Designing a minibinder against a HIT domain-containing protein

The starting design is a 92-residue minibinder that lies against two helical stretches and the C-terminal tail of its target, a HIT domain-containing protein from Bacteriovoracales. All structures and outcomes here are computed predictions, not laboratory measurements.

Target: MFKLHEVFKKDLIEITDMKLSKLMLLPDQENPWAVLVPKREEIREIHELSWDDQVTLLEEINEVSRFLSDNYHPKKLNIGALGNMVSQLHVHIICRYENDRSWPGAIWGTKATKETHNISDLESTFRAHFEASRLSK

Starting design: MKRLIENIGVKKEKAEEVKKEIEKFLKEELKIKDFKVFQEGPSSVDYFGLPKDWAVLAVDVKAEGEKLEKLDKFLEKLEKKYGIEFDAKFIK

Folding the sequences together gives this model.
């Protein structure tokens, strides 16, 4: 049975389940920051997923990427799966800006330097788009 | 206390008008202060299968069930008035 790592439950806001992944929000006030956690047991790396799941994951990444771009207009998206601290596979999708905390360097291990975004507003925007996928039933 | 999130498809030119009507109803009729009404980004139009000249409004409200029922009925009236499309999703 799939179990979400305790660190994710503690540190992230759970938005909804997508086809393969749990969509999570990292509560960062400067950089809108999504995390996808594939709902598969004992998966640490993308290549360990079945081919069909890898395709689904990419579709989910693309959907989140379009959503973030349309809502928050990043200069770039940074997409990555690190896992050095928590080995359960999770993919970050992060809005980056030329004036953000660590541009052009990586964002890992840094703290927000601006309060550009209200976390409650971010949550509402994520939920409205992704959680209400059952329109017109 | 319950939470209601609704997505409302509406023609772009009517979006601000509909948003203001919903905000007025929530604030003045239902006396709810904990709500958000906003226009979603363009990707939501495609995501929900709506025509390109439409917009998507989101309503995110926490209130007692009775007030949420009144809101739902109000949104049904707006649907008829503006020819809009919406779905209801309750999150506890």
């Amino acid at each position: 049975m799939f179990k979400l790592h305790e660190v994710f439950k503690k540190d992230l806001i759970e938005i909804t389940d997508m086809k393969l992944s749990k969509l999570m929000l990292l509560p960062d006030q400067e950089n809108p920051w999504a995390v996808l956690v594939p709902k598969r047991e004992e998966i640490r790396e993308i290549h360990e997923l079945s081919w069909d799941d890898q395709v689904t994951l990419l579709e989910e990444i693309n959907e989140v990427s379009r959503f973030l771009s349309d809502n928050y207009h990043p200069k770039k998206l940074n997409i990555g799966a690190l896992g050095n601290m928590v080995s359960q596979l999770h993919v970050h999708i992060i809005c980056r800006y030329e004036n953000d905390r660590s541009w052009p360097g990586a964002i890992w291990g840094t703290k927000a330097t601006k309060e550009t975004h209200n976390i409650s507003d971010l949550e509402s925007t994520f939920r409205a788009h992704f959680e209400a996928s059952r329109l017109s039933k | 206390m319950k939470r209601l999130i609704e997505n409302i498809g509406v023609k772009k030119e009517k979006a601000e008008e509909v948003k203001k009507e919903i905000e007025k109803f929530l604030k003045e009729e239902l006396k709810i202060k904990d709500f958000k009404v906003f226009q979603e980004g363009p990707s939501s139009v495609d995501y929900f299968g709506l025509p390109k000249d439409w917009a998507v409004l989101a309503v995110d409200v926490k209130a007692e069930g009775e007030k949420l029922e009144k809101l739902d009925k109000f949104l049904e009236k707006l649907e008829k008035k503006y020819g809009i499309e919406f779905d209801a999703k309750f999150i506890k």

The binder's first three strands face the target helix around S120 to A128. Its second helix meets the target's E63, R66, D70 and H129, and its fourth strand runs beside the tail. Mutations always refer to the binder, and each candidate is built on the running best, initially this design.

Problem. Is S43Q worth synthesizing for tighter binding?

Solution. No, it is predicted to bind worse. Binder S43, in the second helix, nestles against target R66 and D70 and hydrogen-bonds to D70 through both backbone and side chain. Glutamine may be too long here, though the candidate yields no reliable pose to check.

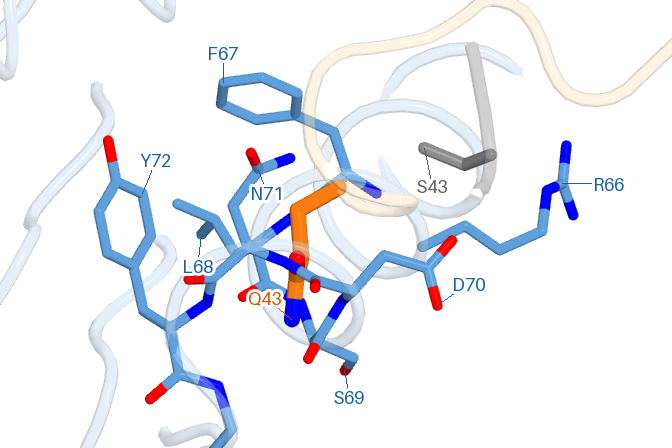
S43Q overlaid on the earlier pose near target R66, D70 and N71, with the old side chain gray, the new orange and target residues blue. Throughout, dashed lines are the polar contacts of just the one model drawn; a bond that most other predictions lack is treated as absent in the text.

Problem. Does D87V+I91K outperform the running best?

Solution. Yes, it is predicted to, and both mutations carry forward. In the fourth strand, position 87 trades packing against target L135 for a backbone hydrogen bond with it, while position 91 leaves target E131. Binder K89 gains a backbone bond to target S133, A88 meets target A132, and E85 pairs with target K137. The strand seems to zip onto the tail, though neither mutation can be credited alone.

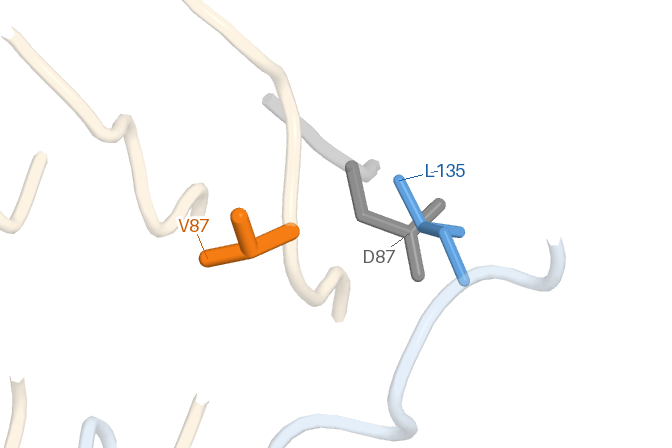
D87V beside target L135, with the old binder overlaid on the new pose.

Problem. Would E40V+E79Q hurt the binder's grip?

Solution. Yes, predicted binding weakens. Loop residue E40 only grazes target N71, A128 and H129, and valine likewise just brushes N71, T125 and A128. Position 79, in the third helix, makes no lasting contact either way. Binder E85 loses its salt bridge, but the contacts offer no clear explanation.

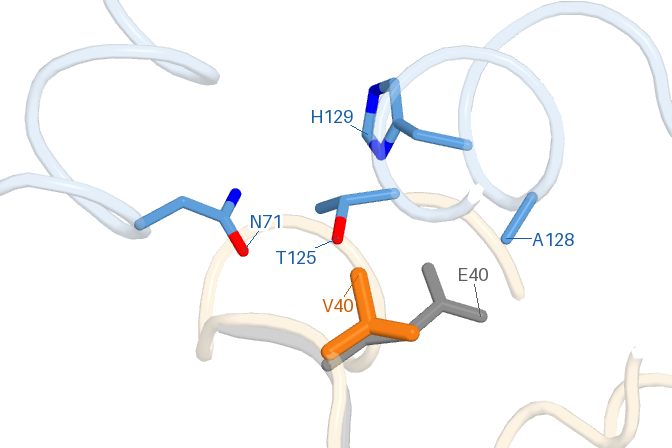
E40V near target N71, T125, A128 and H129.

Problem. In which direction does E40L push binding?

Solution. Sharply upward in the prediction, making this the running best. Leucine settles against target T125 and A128, whose methyl groups suit a nonpolar partner. It probably spans a gap that the shorter valine cannot. Binder F38 also reaches target A128, but it does so in the valine candidate too.

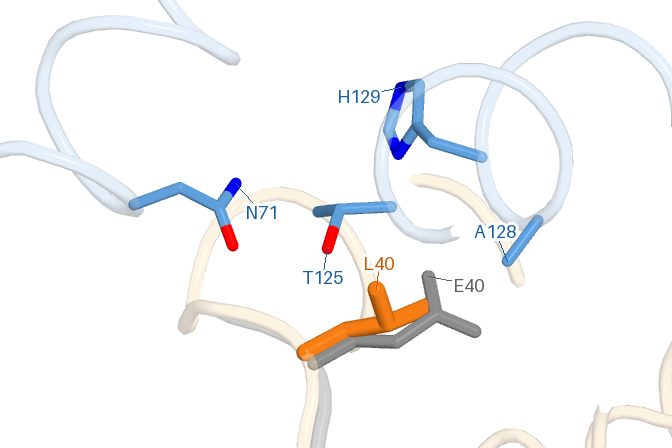
E40L near target N71, T125, A128 and H129.

Problem. Does R3N+S43I improve on the running best?

Solution. No, modelled binding declines steeply. In the first strand, R3's salt bridge to target E123 gives way to a backbone hydrogen bond with R127. Isoleucine at 43 still touches target D70 but has no hydroxyl to bond with it. The pose shifts, and either mutation could be responsible.

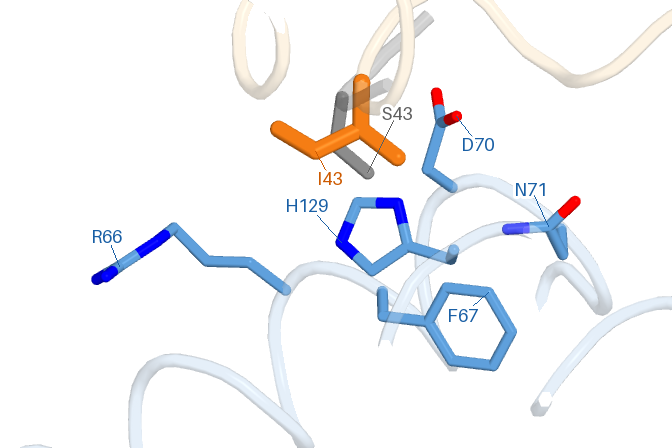
S43I near target R66, F67, D70 and N71.

Problem. How does D46E+Y47K+F90V compare with the running best?

Solution. It is expected to bind better, and all three mutations are kept. In the second helix, Y47 rests on target H129 and R134. Lysine retains the H129 packing, bonds to that residue's backbone and forms a salt bridge with target E63. This charge pairing is a plausible cause, though not isolated. Position 46 stays off the interface, and V90 touches target E131 and A132 just as phenylalanine does.

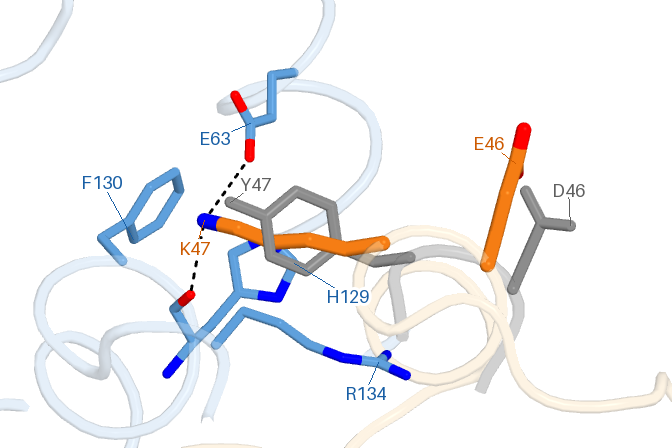
Y47K and D46E with target E63, H129, F130 and R134.

Problem. Is F38D+K47G worth making for a tighter hold?

Solution. No, predicted binding is far worse, with no dependable pose. F38, in the second strand, covers target S124, T125 and A128, where aspartate would probably bury a charge. Glycine at 47 removes the side chain that reaches target E63. Their separate costs are unknown.

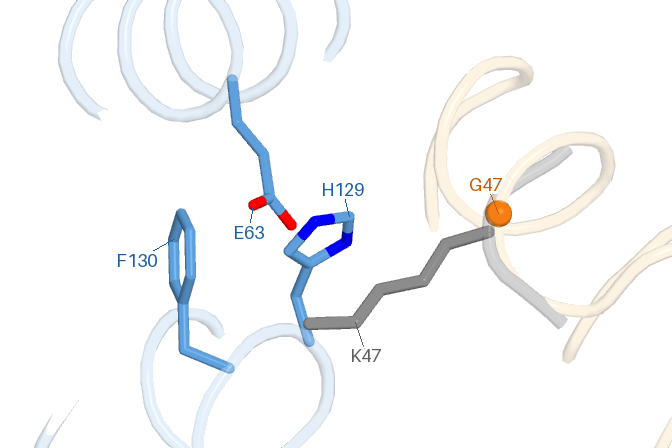
K47G overlaid on the earlier pose near target E63, H129 and F130.

Problem. Is it fair to say K47T+V87W+V90D beats the running best?

Solution. No, it is predicted to fall far short. T47 keeps target H129 but loses the E63 salt bridge. W87 leans on target R134 instead of bonding to L135, and D90 leaves target E131 and A132, perhaps repelled by the glutamate. Both the helix anchor and the tail pairing appear damaged.

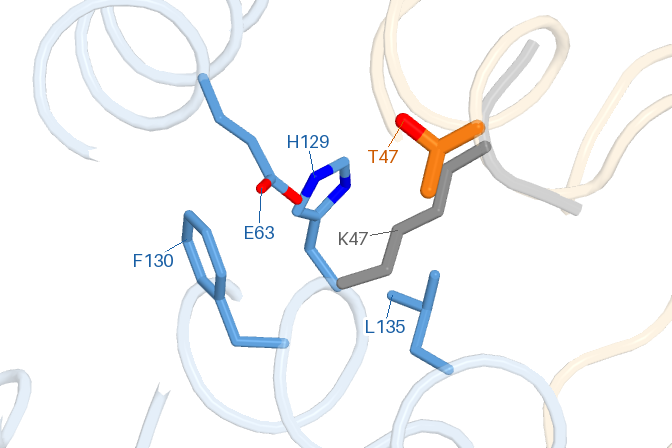
K47T near target E63, H129, F130 and L135.

Problem. Would K47M+V90H loosen the grip?

Solution. Yes, greatly, as modelled. Methionine has roughly lysine's length and still touches target H129, but lacks a charge for E63. H90 loses valine's contacts, and both backbone bonds between the fourth strand and the tail disappear. Either loss could drive the decline.

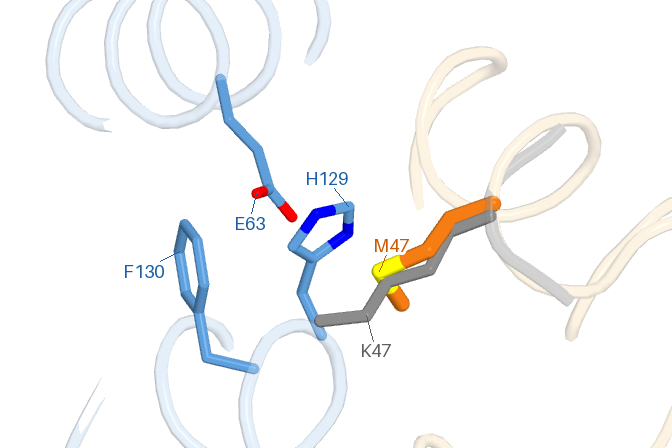
K47M near target E63, H129 and F130.

Problem. Which way does N7V move binding?

Solution. Predicted binding stays about level, and N7 is retained. This first-strand asparagine touches target A128 and hydrogen-bonds to its backbone. Valine keeps only the packing, suggesting that the bond adds little.

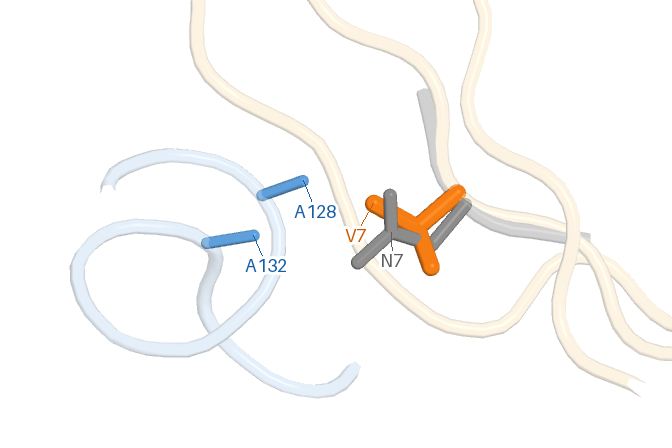
N7V near target A128 and A132.

Problem. Does binding improve with G41K+K47Y?

Solution. No, computed binding drops sharply. Loop residue 41 exchanges its backbone hydrogen bond to target N71 for packing, while neighbouring P42 and S43 lose packing on target D70 and R66, respectively. The loop may need glycine's flexibility. Y47 hydrogen-bonds to target E63 and S133 but gives up the salt bridge, so it may share the blame.

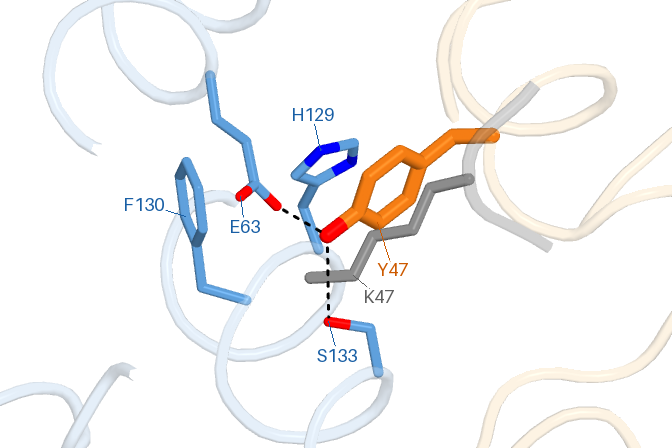
K47Y near target E63, H129, F130 and S133.

Problem. How does S43N+E85D+K92N fare against the running best?

Solution. It is expected to underperform by a wide margin. N43 bonds to the backbone of target R66 but loses serine's side-chain bond to D70. In the fourth strand, D85 gains a salt bridge to target K137, while N92 forfeits one to E131. The new contacts apparently fail to repay the losses.

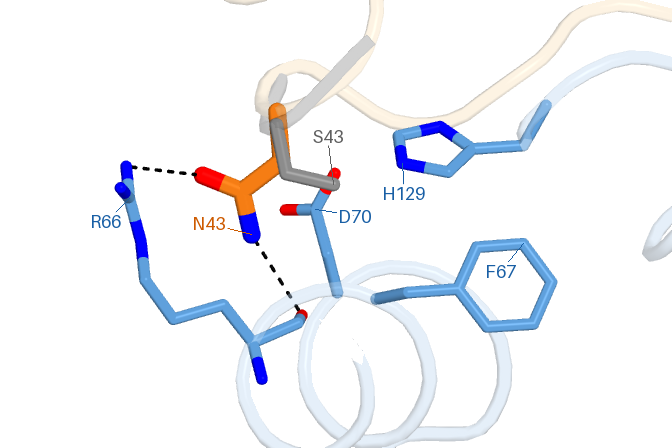
S43N near target R66, F67, D70 and H129.

Problem. Does A88Y merit synthesis as a tighter binder?

Solution. No, weaker binding is predicted. The fourth-strand alanine fits against target A132, whereas tyrosine finds no stable contact, and binder V87 and K89 both let go of target L135. The ring is probably too bulky for the tail to lie close.

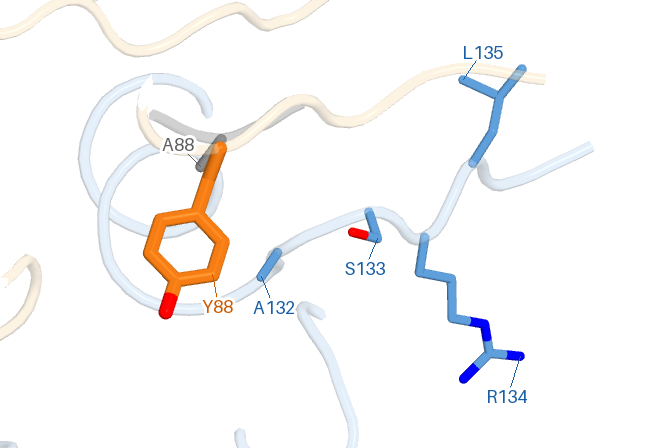
A88Y near target A132, S133, R134 and L135.

Problem. Does E6Q+V90E surpass the running best?

Solution. No, it underperforms in the prediction. First-strand position 6 goes from no lasting contact to skimming target S133 and L135. E90 abandons target E131 and A132, and the tail's backbone pairing is lost. The same loss accompanies aspartate and histidine, suggesting that position 90 prefers a nonpolar residue.

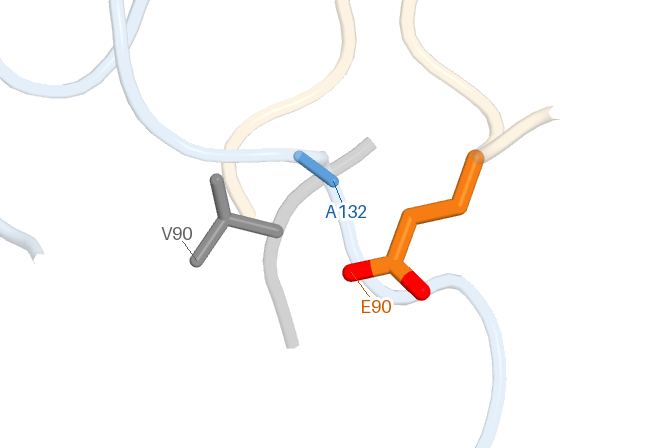
V90E beside target A132, with the old binder overlaid on the new pose.

Problem. Would K36Y harm the binder's hold?

Solution. Yes, predicted binding is much weaker. K36, in the second strand, hydrogen-bonds to target S120 and lies against S120 and D121. A flexible, positive side chain plausibly suits this polar, acidic spot better than a ring, but no trustworthy pose emerges to confirm it.

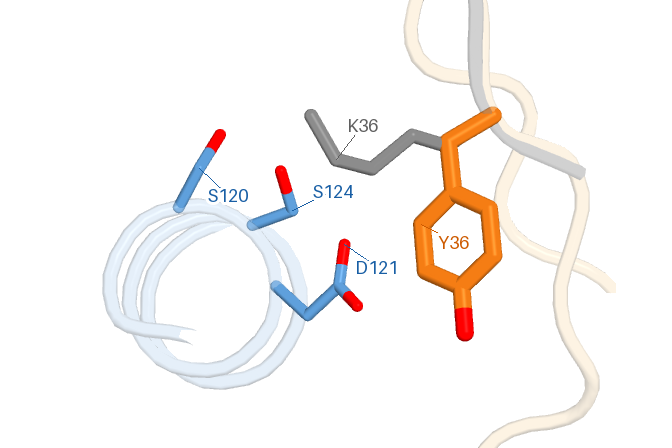
K36Y overlaid on the earlier pose near target S120, D121 and S124.

Problem. Where does R3K+E6D+K36D send binding?

Solution. Far downward, as computed, leaving the pose uncertain. R3K keeps the charge that pairs with target E123, and E6D alters a residue off the interface. K36D would put an acid beside target D121, making it the likeliest cause, though it is not tested alone.

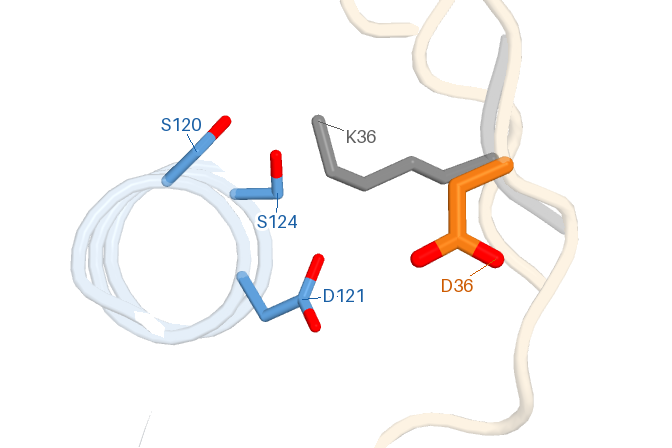
K36D overlaid on the earlier pose near target S120, D121 and S124.

Problem. Does V87S bind better than the running best?

Solution. No, predicted binding is on a par, and V87 stays. Both residues bond to target L135 backbone to backbone, which may explain why either modest side chain serves.

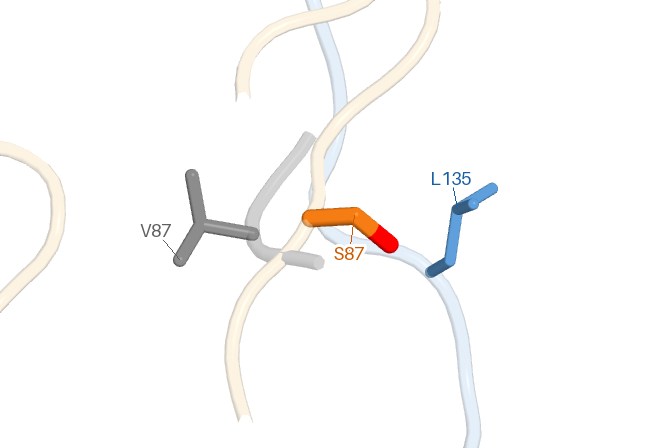
V87S beside target L135.

The best design overall carries E40L+D46E+Y47K+D87V+F90V+I91K and is predicted to bind far better than the start.

Final design: MKRLIENIGVKKEKAEEVKKEIEKFLKEELKIKDFKVFQLGPSSVEKFGLPKDWAVLAVDVKAEGEKLEKLDKFLEKLEKKYGIEFVAKVKK

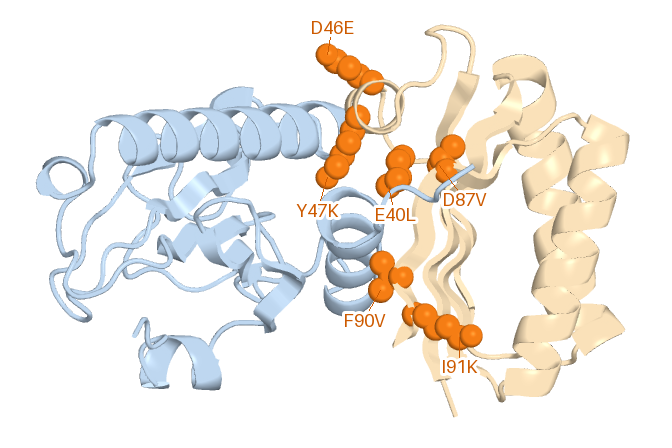
The final complex, with the target pale blue, the binder pale orange and side chains that differ from the start as orange spheres.

The predictions favor nonpolar cover over target T125 and A128, supplied by binder F38 and L40, with leucine the one gain traced to a single mutation. Around that patch they favor matched polar partners: binder K47 for target E63, a small S43 hydroxyl for target D70, K36 beside target S120 and D121, and R3 for target E123. Along the target's tail they favor backbone pairing, with valine or serine at binder position 87, alanine at 88 and a nonpolar residue at 90.

They disfavor larger side chains at binder positions 43 and 88, and tyrosine at 36. On the less direct evidence of combined mutations, they also argue against acids at 36, 38 or 90, replacing G41, and removing the positive charge at 47.